Reading a minibinder interface on exo-alpha-sialidase, one variant at a time

The surface to be covered belongs to exo-alpha-sialidase from Acidithiobacillus marinus; the chain used here may be a single domain of the enzyme. Most of the site is built from strands and the loops between them. It mixes greasy side chains (leucine, valine, phenylalanine, proline) with several lysines, so it offers both nonpolar patches and positive charge.

Target sequence: MARGSSFRDITQVVSLNGYTTKSSNAPFLVGNHLVSFKYSFNQNTGQQLDSIGTLNVKTLKFTKINTKPLGIYGSVISNVSGAGKHFVVSGSIDNKKMNPVDIIVDNDRAKLVKAIVPGVSIYFNGKLFLCRAGSEFSSSHKLYISNNGITWRSVK

The binder is a 72-residue minibinder with four strands and a helix. Its first strand runs past target residues Val57, Leu34, Asn25, Ser36 and Lys38. The second lies near Lys64, Phe62, Leu55 and Leu60, and the fourth near Asn25, Ala26, Pro27, Leu34 and Leu29. The third strand and the loop before it sit by Ile10 and Val14.

Starting binder sequence: MRRLYIKKVEDGDGDIDIEALTEEEYQEYLKKYELPPDRYAYAVRADGYDPDNPNSPDNKILFFFIIDVPED

Modelled complex:
């Protein structure tokens, strides 16, 4: 497991040189890729997503994807799922502050798509992307599936 | 499982780099920065970091992770 305390307590980060950063900077493991995110801060727009970095864990090749043109501000990434060359970044991601989107990374290029369920993590089971919608006040929940993280259909 | 020792470098102008280290290189970094051996993740400011100039490309933050990945 690339992150989380259940494996190695990797959420704790300590620096004895008198400086520390947040332990939440651990990369996501997606197929054979470690995926990480670099943010900057702008007083007028808040946090901005500058790049997505990927490391292939078998070849050790690093790739950087410039995401500044996507105009993503104030994002909270909750999951990264898919295969190493095609994956979905999900969570509370907004390119105009108010319209949640997902980021699709395909062959080292990133683009935005409308989130099928705003603010909800997208998972990958090895074959399909999965997204569940529902209300805590409803006895029914919808499951959405997708082959690509872009086009979805409801099941059940 | 196969263990990786990962160094991630971020700088003040938005650049990022990630590389895998040998175990020996990783231990050399722990010694250099006087980091305790009982952690799976570290973050340090590189030598010469200036907190008053946060957007400088010379301001680097190094992250070190131990990550176990499935074998083929």
């Amino acid at each position: 497991m690339a992150r989380g305390s259940s494996f190695r307590d990797i959420t704790q980060v300590v620096s004895l040189n008198g400086y520390t950063t947040k332990s939440s900077n651990a990369p996501f493991l997606v197929g054979n890729h470690l995926v990480s995110f670099k943010y900057s801060f702008n007083q007028n727009t808040g946090q901005q997503l500058d790049s997505i970095g990927t490391l292939n864990v078998k070849t050790l090749k690093f790739t950087k994807i410039n995401t500044k043109p996507l105009g993503i501000y104030g994002s909270v990434i909750s999951n990264v799922s898919g295969a190493g060359k095609h994956f979905v970044v999900s969570g509370s991601i907004d390119n105009k502050k108010m319209n949640p989107v997902d980021i699709i990374v395909d062959n080292d290029r990133a683009k935005l798509v409308k989130a099928i369920v705003p603010g909800v993590s997208i998972y990958f089971n090895g074959k399909l992307f999965l997204c569940r919608a529902g209300s805590e006040f409803s006895s029914s929940h919808k499951l959405y599936i997708s082959n690509n993280g872009i086009t979805w259909r409801s099941v059940k | 499982m196969r263990r990786l020792y990962i160094k991630k470098v971020e700088d003040g102008d938005g650049d990022i780099d990630i590389e895998a280290l040998t175990e020996e290189e990783y231990q050399e970094y722990l010694k250099k920065y006087e980091l305790p051996p009982d952690r799976y993740a570290y973050a340090v400011r590189a030598d010469g970091y200036d907190p008053d100039n946060p957007n400088s490309p010379d301001n680097k933050i190094l992250f070190f992770f131990i990550i176990d990945v499935p074998e083929d």

Structures and outcomes alike are computed, not measured: each effect comes from comparing how well the modelled interfaces score. Each variant is compared with the parent sequence, meaning the best binder found up to that point. Whether any of these proteins really binds is unknown.

1. Problem: Leu4, on the binder's first strand, rests against target Val57. What does the substitution Leu4→Tyr do there? Solution: The variant underperforms in silico, by a plain margin, and the parent sequence stands. The model does not settle on a reliable placement for Tyr4, so its new contacts cannot be read. A likely reason is that tyrosine's larger, partly polar side chain suits a small nonpolar neighbor less well than leucine does.

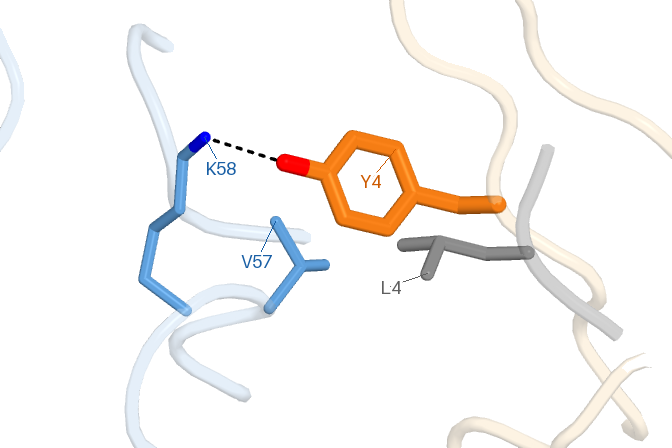
Close-up of Leu4→Tyr, with the old side chain in gray, the new one in orange and target residues Val57 and Lys58 in blue. These views use one predicted model apiece and draw its polar contacts as dashes; some don't hold up in repeat predictions, and the text doesn't count them.

2. Problem: The side chain of binder Lys8 hydrogen-bonds to the backbone of target Asn25 and to Ser36, and also lies against Ser36. Can an aromatic ring take over in Lys8→Phe? Solution: The substitution is predicted to be strongly damaging, and the parent sequence is kept. Phe8 has no trustworthy modelled position. Phenylalanine's side chain cannot form hydrogen bonds of this kind, and that loss probably accounts for much of the penalty.

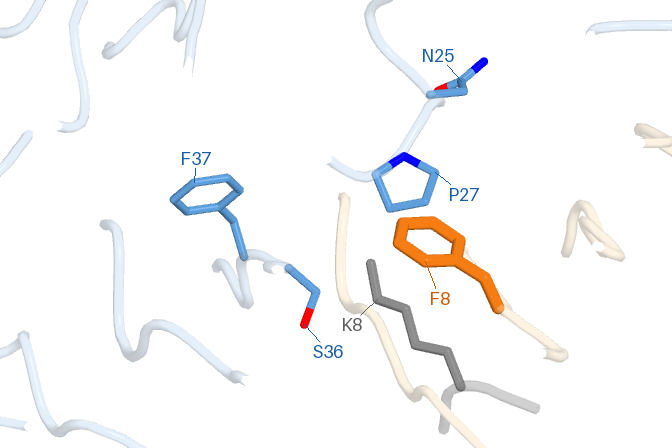
Close-up of Lys8→Phe, with target residues Asn25, Pro27, Ser36 and Phe37.

3. Problem: Phe63, on the fourth strand, sits against target Asn25. Does a hydroxyl group help in Phe63→Tyr? Solution: The calculation finds next to no difference, so the parent sequence remains. Tyr63 keeps the contact with Asn25 and adds a hydrogen bond to it, while the binder's pose shifts. The extra bond seems to bring no net predicted benefit, perhaps because this contact carries little weight.

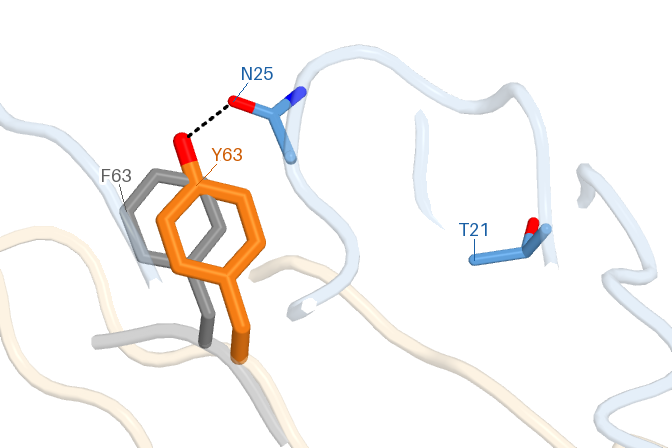
Close-up of Phe63→Tyr, with target residues Thr21 and Asn25.

4. Problem: Glu10 lies against target Lys38, Gly14 comes only marginally near Lys38, Asp50 and Ser51, and Ile18 rests on Leu55 and Phe62. How does the interface respond to Glu10→Tyr + Gly14→Tyr + Ile18→Val? Solution: It deteriorates badly in the model, and none of the three is carried forward. The new side chains cannot be placed with confidence. Losing an acid beside a lysine may contribute, but the changes come together and the damage cannot be assigned to any one of them.

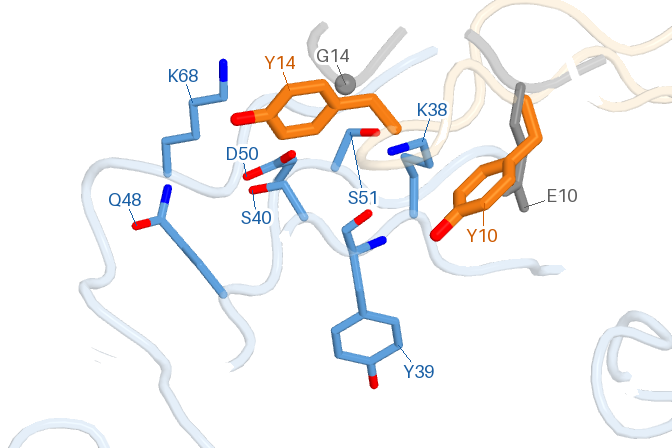
Close-up of Gly14→Tyr and Glu10→Tyr, the variant laid onto the earlier design's pose, with target residues Lys38, Tyr39, Ser40, Gln48, Asp50, Ser51 and Lys68.

5. Problem: Ala20, on strand two, touches target Leu60. On strand three, Ala43 only grazes Val13, and Arg45 has no lasting contact. What follows from Ala20→Val + Ala43→Val + Arg45→Ser? Solution: The combination is disfavored by the calculation, clearly though not drastically, so the parent sequence is unchanged. No dependable contacts emerge for the new residues. Added bulk at the two alanines is one possible cause, but nothing here separates it from the loss of the arginine's charge.

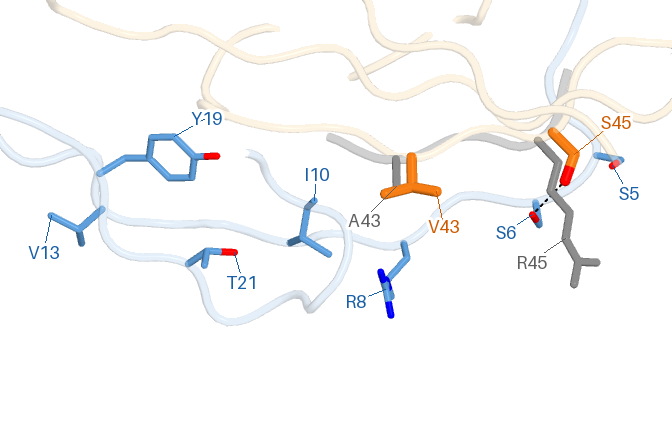
Close-up of Ala43→Val and Arg45→Ser, with target residues Ser5, Ser6, Arg8, Ile10, Val13, Tyr19 and Thr21.

6. Problem: Phe63 is still in the parent sequence, resting against target Asn25. What if the ring is removed altogether, as in Phe63→Ser? Solution: The variant is predicted to be tolerated, scoring about level with the parent sequence, which is retained. Ser63 makes no lasting contact with the target. Since neither a hydroxylated ring nor a small polar residue changes the outcome much, the contact at Asn25 appears to contribute little to predicted binding.

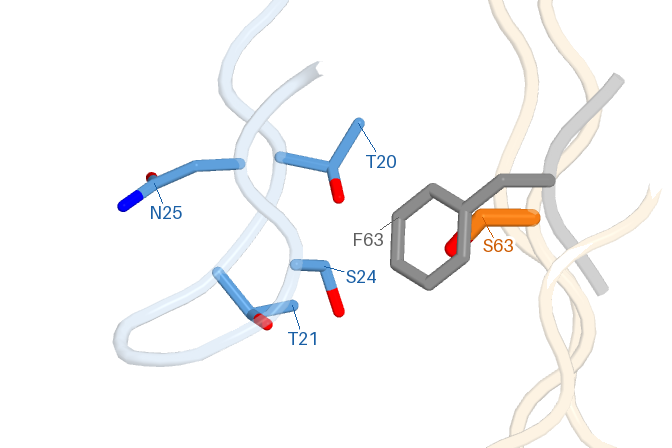
Close-up of Phe63→Ser, with target residues Thr20, Thr21, Ser24 and Asn25.

7. Problem: Lys8 makes its hydrogen bonds to the Asn25 backbone and to Ser36, Asp13 just brushes target Lys68, and Ile67 rests against Pro27 and Leu34. Does the interface survive Lys8→Arg + Asp13→Ser + Ile67→His? Solution: The trio is computed to be highly unfavorable, and the parent sequence is kept. The contacts of all three new residues are unresolved. Histidine is more polar than isoleucine and may suit the nonpolar neighbors poorly, yet the shared result cannot show which substitution does the harm.

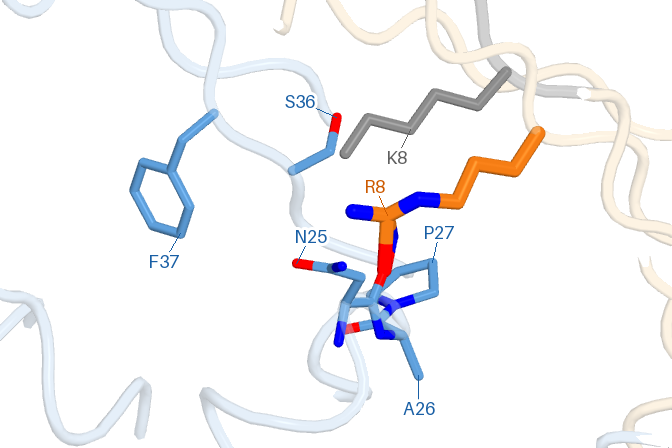
Close-up of Lys8→Arg, with target residues Asn25, Ala26, Pro27, Ser36 and Phe37.

8. Problem: Asp68, on the fourth strand, has no steady contact with the target. Is its charge free to be reversed, as in Asp68→Arg? Solution: No; the modelled interface worsens by a large margin, and Asp68 stays. The pose around Arg68 is too uncertain to interpret, and the old residue's contacts offer no explanation. One tentative inference is that an added positive charge is unwelcome near a target surface rich in lysine.

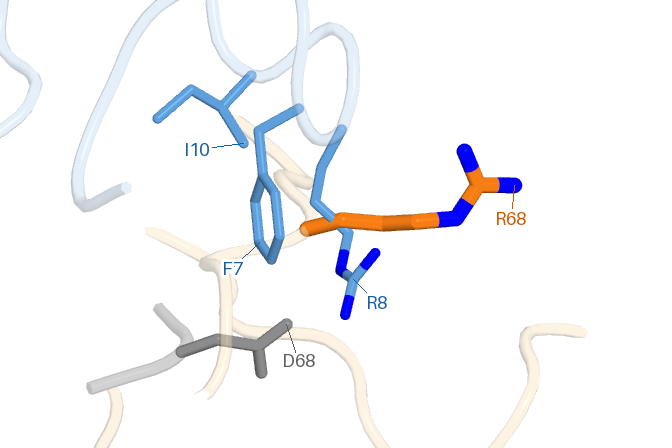
Close-up of Asp68→Arg, the variant laid onto the earlier design's pose, with target residues Phe7, Arg8 and Ile10.

9. Problem: Asp17, on the second strand, lies against target Phe62. What changes when the acid is lengthened by one carbon, in Asp17→Glu? Solution: The variant outperforms the parent sequence in silico by a clear margin and becomes the new parent. The pose shifts, Glu17 now only skims Phe62, and Lys8 no longer rests against Ser36. These contacts, fewer rather than more, do not explain the gain.

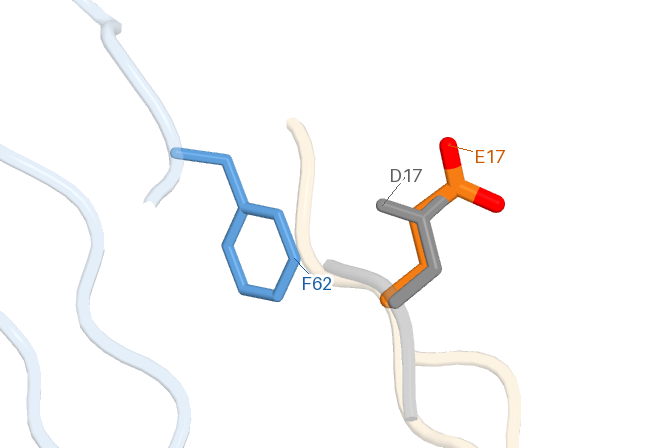
Close-up of Asp17→Glu, with target residue Phe62.

10. Problem: In the parent sequence, now carrying Glu17, the neighboring Ile18 rests against target Leu55 and Phe62. How does a longer, unbranched nonpolar side chain behave in Ile18→Met? Solution: The substitution is predicted to be advantageous, again by a clear margin, and Met18 joins the parent sequence. The pose shifts, and Met18 touches Ser36 and Thr54 as well as Leu55 and Phe62. Its greater length and flexibility probably let it cover more of this mostly nonpolar patch.

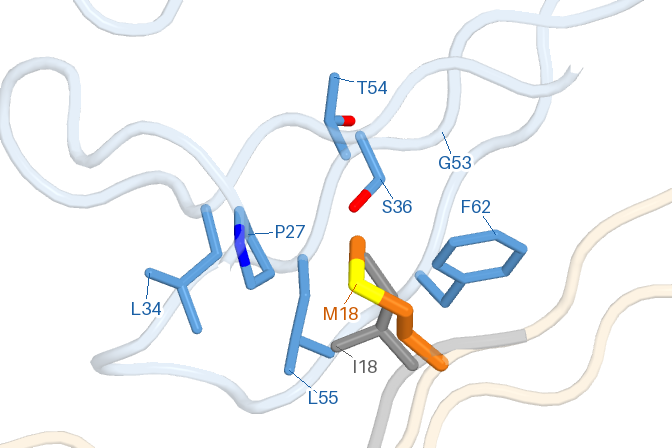
Close-up of Ile18→Met, with target residues Pro27, Leu34, Ser36, Gly53, Thr54, Leu55 and Phe62.

11. Problem: In this parent sequence, Glu17 forms a salt bridge with target Lys64. Is the charge needed, or does Glu17→Ile serve as well? Solution: The two come out about equal, so Glu17 is retained. Ile17 gives up the salt bridge and rests against Phe62 instead. A plausible reading is that nonpolar contact with the ring roughly makes up for the lost charge pairing.

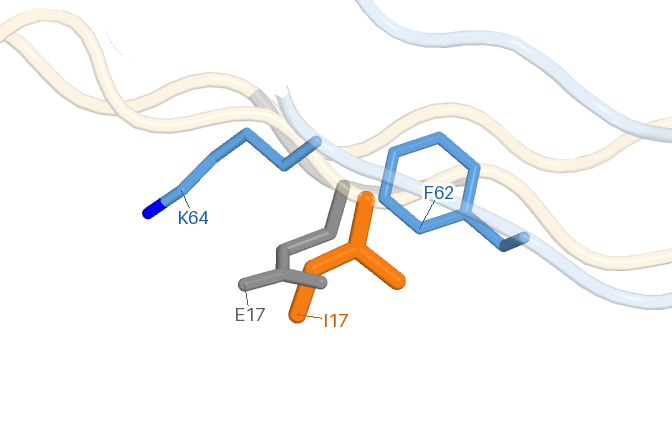
Close-up of Glu17→Ile, with target residues Phe62 and Lys64.

12. Problem: Asp13 only grazes target Asp50 and Lys68, Ala41 touches Ile10 and makes a backbone hydrogen bond to Thr11, and Ala46 has no steady contact. What does Asp13→Gly + Ala41→Ser + Ala46→Leu do? Solution: The combination is computed to be favorable, a clear improvement, and all three enter the parent sequence. The pose shifts. Gly13 makes a backbone hydrogen bond to Lys68, Ser41 has only marginal contact with Leu16, Asn17 and Ser23, and Leu46 still has none. The new backbone bond may help, but the gain belongs to the set, not to any one member.

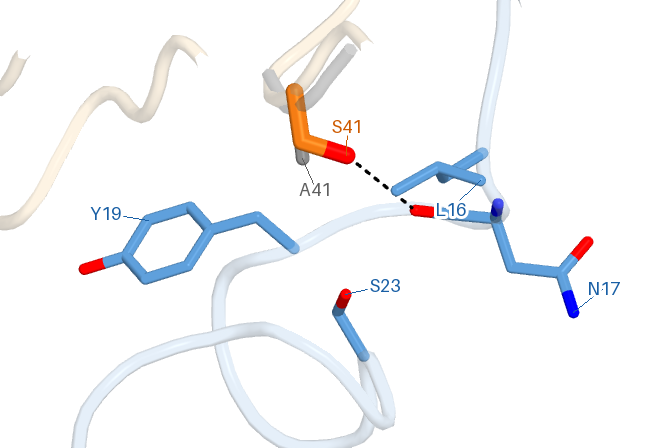
Close-up of Ala41→Ser, the old binder laid onto the new pose, with target residues Leu16, Asn17, Tyr19 and Ser23.

13. Problem: Gln27 and Glu28 on the helix, and Asp52 in a loop, have no lasting contact with the target. Does Gln27→Leu + Glu28→Ala + Asp52→Glu matter? Solution: Hardly at all; the set is predicted to be neutral, and the parent sequence stays as it is. None of the new residues gains a contact. The pose does shift, bringing binder Arg2 close to target Lys58, two like charges. The flat result probably reflects how far these positions lie from the interface.

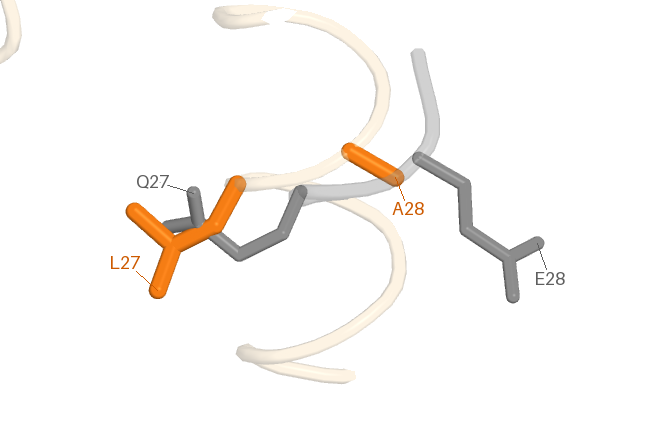
Close-up of Gln27→Leu and Glu28→Ala, with no target residue close enough to be drawn.

14. Problem: Phe65, on the fourth strand, rests against target Asn25, Ala26 and Pro27. Can a more polar ring replace it, as in Phe65→His? Solution: The exchange makes little difference to the calculation, and Phe65 is kept. His65 still touches Ala26 and Pro27, and its side chain hydrogen-bonds to the backbone of Asn25. The new bond perhaps offsets what is lost in nonpolar contact.

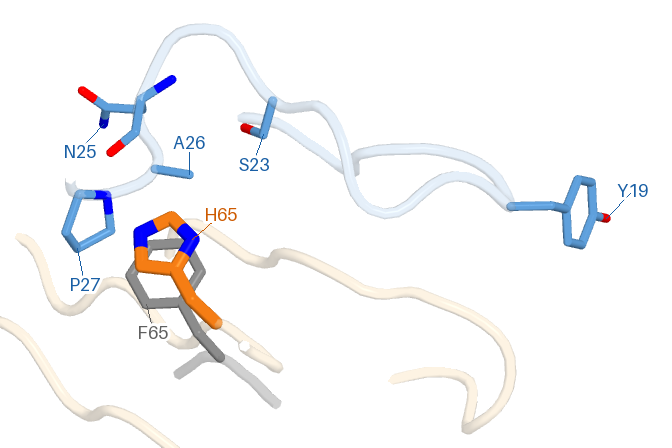
Close-up of Phe65→His, with target residues Tyr19, Ser23, Asn25, Ala26 and Pro27.

15. Problem: Pro51 sits in a binder loop without steady target contact. Does placing a negative charge there, by Pro51→Glu, alter the interface? Solution: The score barely moves, and the parent sequence is retained. Glu51 makes no lasting contact either, which fits a position that takes little part in the modelled interface.

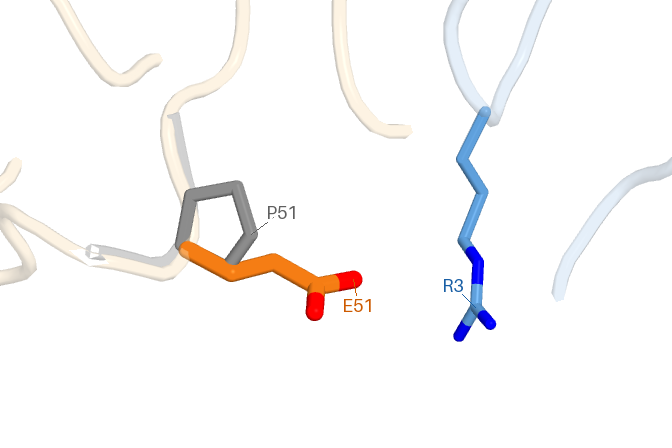
Close-up of Pro51→Glu, the old binder laid onto the new pose, with target residue Arg3.

16. Problem: Asp11, near the end of the first strand, makes a backbone hydrogen bond to target Lys38. What happens when its acid becomes a neutral amide, in Asp11→Gln? Solution: The substitution is predicted to be damaging, by a plain margin, and Asp11 stays. The pose shifts, Gln11 has only slight contact with Lys38 and its backbone bond is gone, and Asp15 no longer rests against Lys64. Loss of that backbone bond probably contributes.

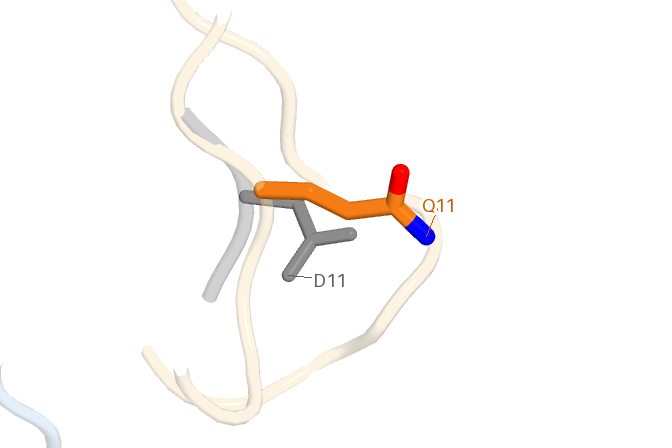
Close-up of Asp11→Gln, the old binder laid onto the new pose, with no target residue close enough to be drawn.

The best sequence overall is therefore the parent left standing after the last variant. It differs from the start by Asp13→Gly, Asp17→Glu, Ile18→Met, Ala41→Ser and Ala46→Leu, and its predicted improvement over the start is large.

Final binder sequence: MRRLYIKKVEDGGGDIEMEALTEEEYQEYLKKYELPPDRYSYAVRLDGYDPDNPNSPDNKILFFFIIDVPED

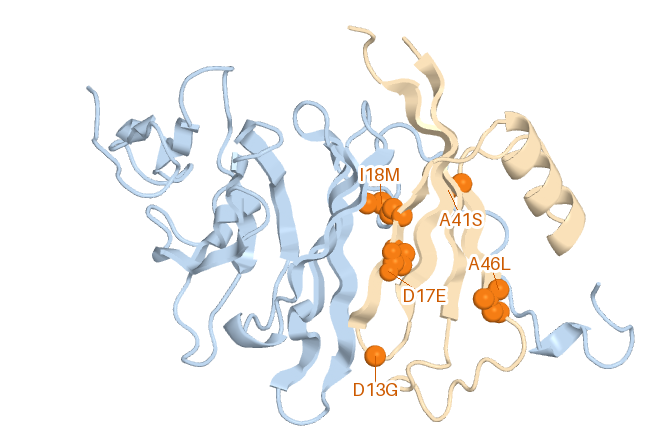
The whole final complex, with the target in pale blue, the binder in pale orange and the side chains that differ from the start as orange spheres.

What does this target want from a binder? The predictions favor a first strand with a nonpolar residue at 4, facing target Val57, where leucine beats tyrosine. They favor lysine at 8, bonded to the backbone of Asn25; phenylalanine is strongly disfavored, and arginine is untested on its own. Aspartate at 11 is preferred to glutamine.

On the second strand, position 18 wants a long nonpolar side chain, with methionine ahead of isoleucine. Position 17 prefers glutamate to aspartate but accepts isoleucine equally well, so charge is not essential there. Asp15 pairs with Lys64 in the final model, though no variant tests it.

On the fourth strand, position 65 accepts phenylalanine or histidine, and position 63 tolerates even serine. Ile67 contacts Pro27 and Leu34, but its replacement is seen only within a damaging trio. Arginine at 68 is best avoided, even though the aspartate there makes no steady contact.

Some lessons stay open. The benefit of Gly13, Ser41 and Leu46 is known only for the three together, and the harm from changes at 10, 14, 20, 43 and 45 is likewise shared within groups. Positions 27, 28, 51 and 52 look permissive, so they are better places to adjust other properties than to seek predicted affinity.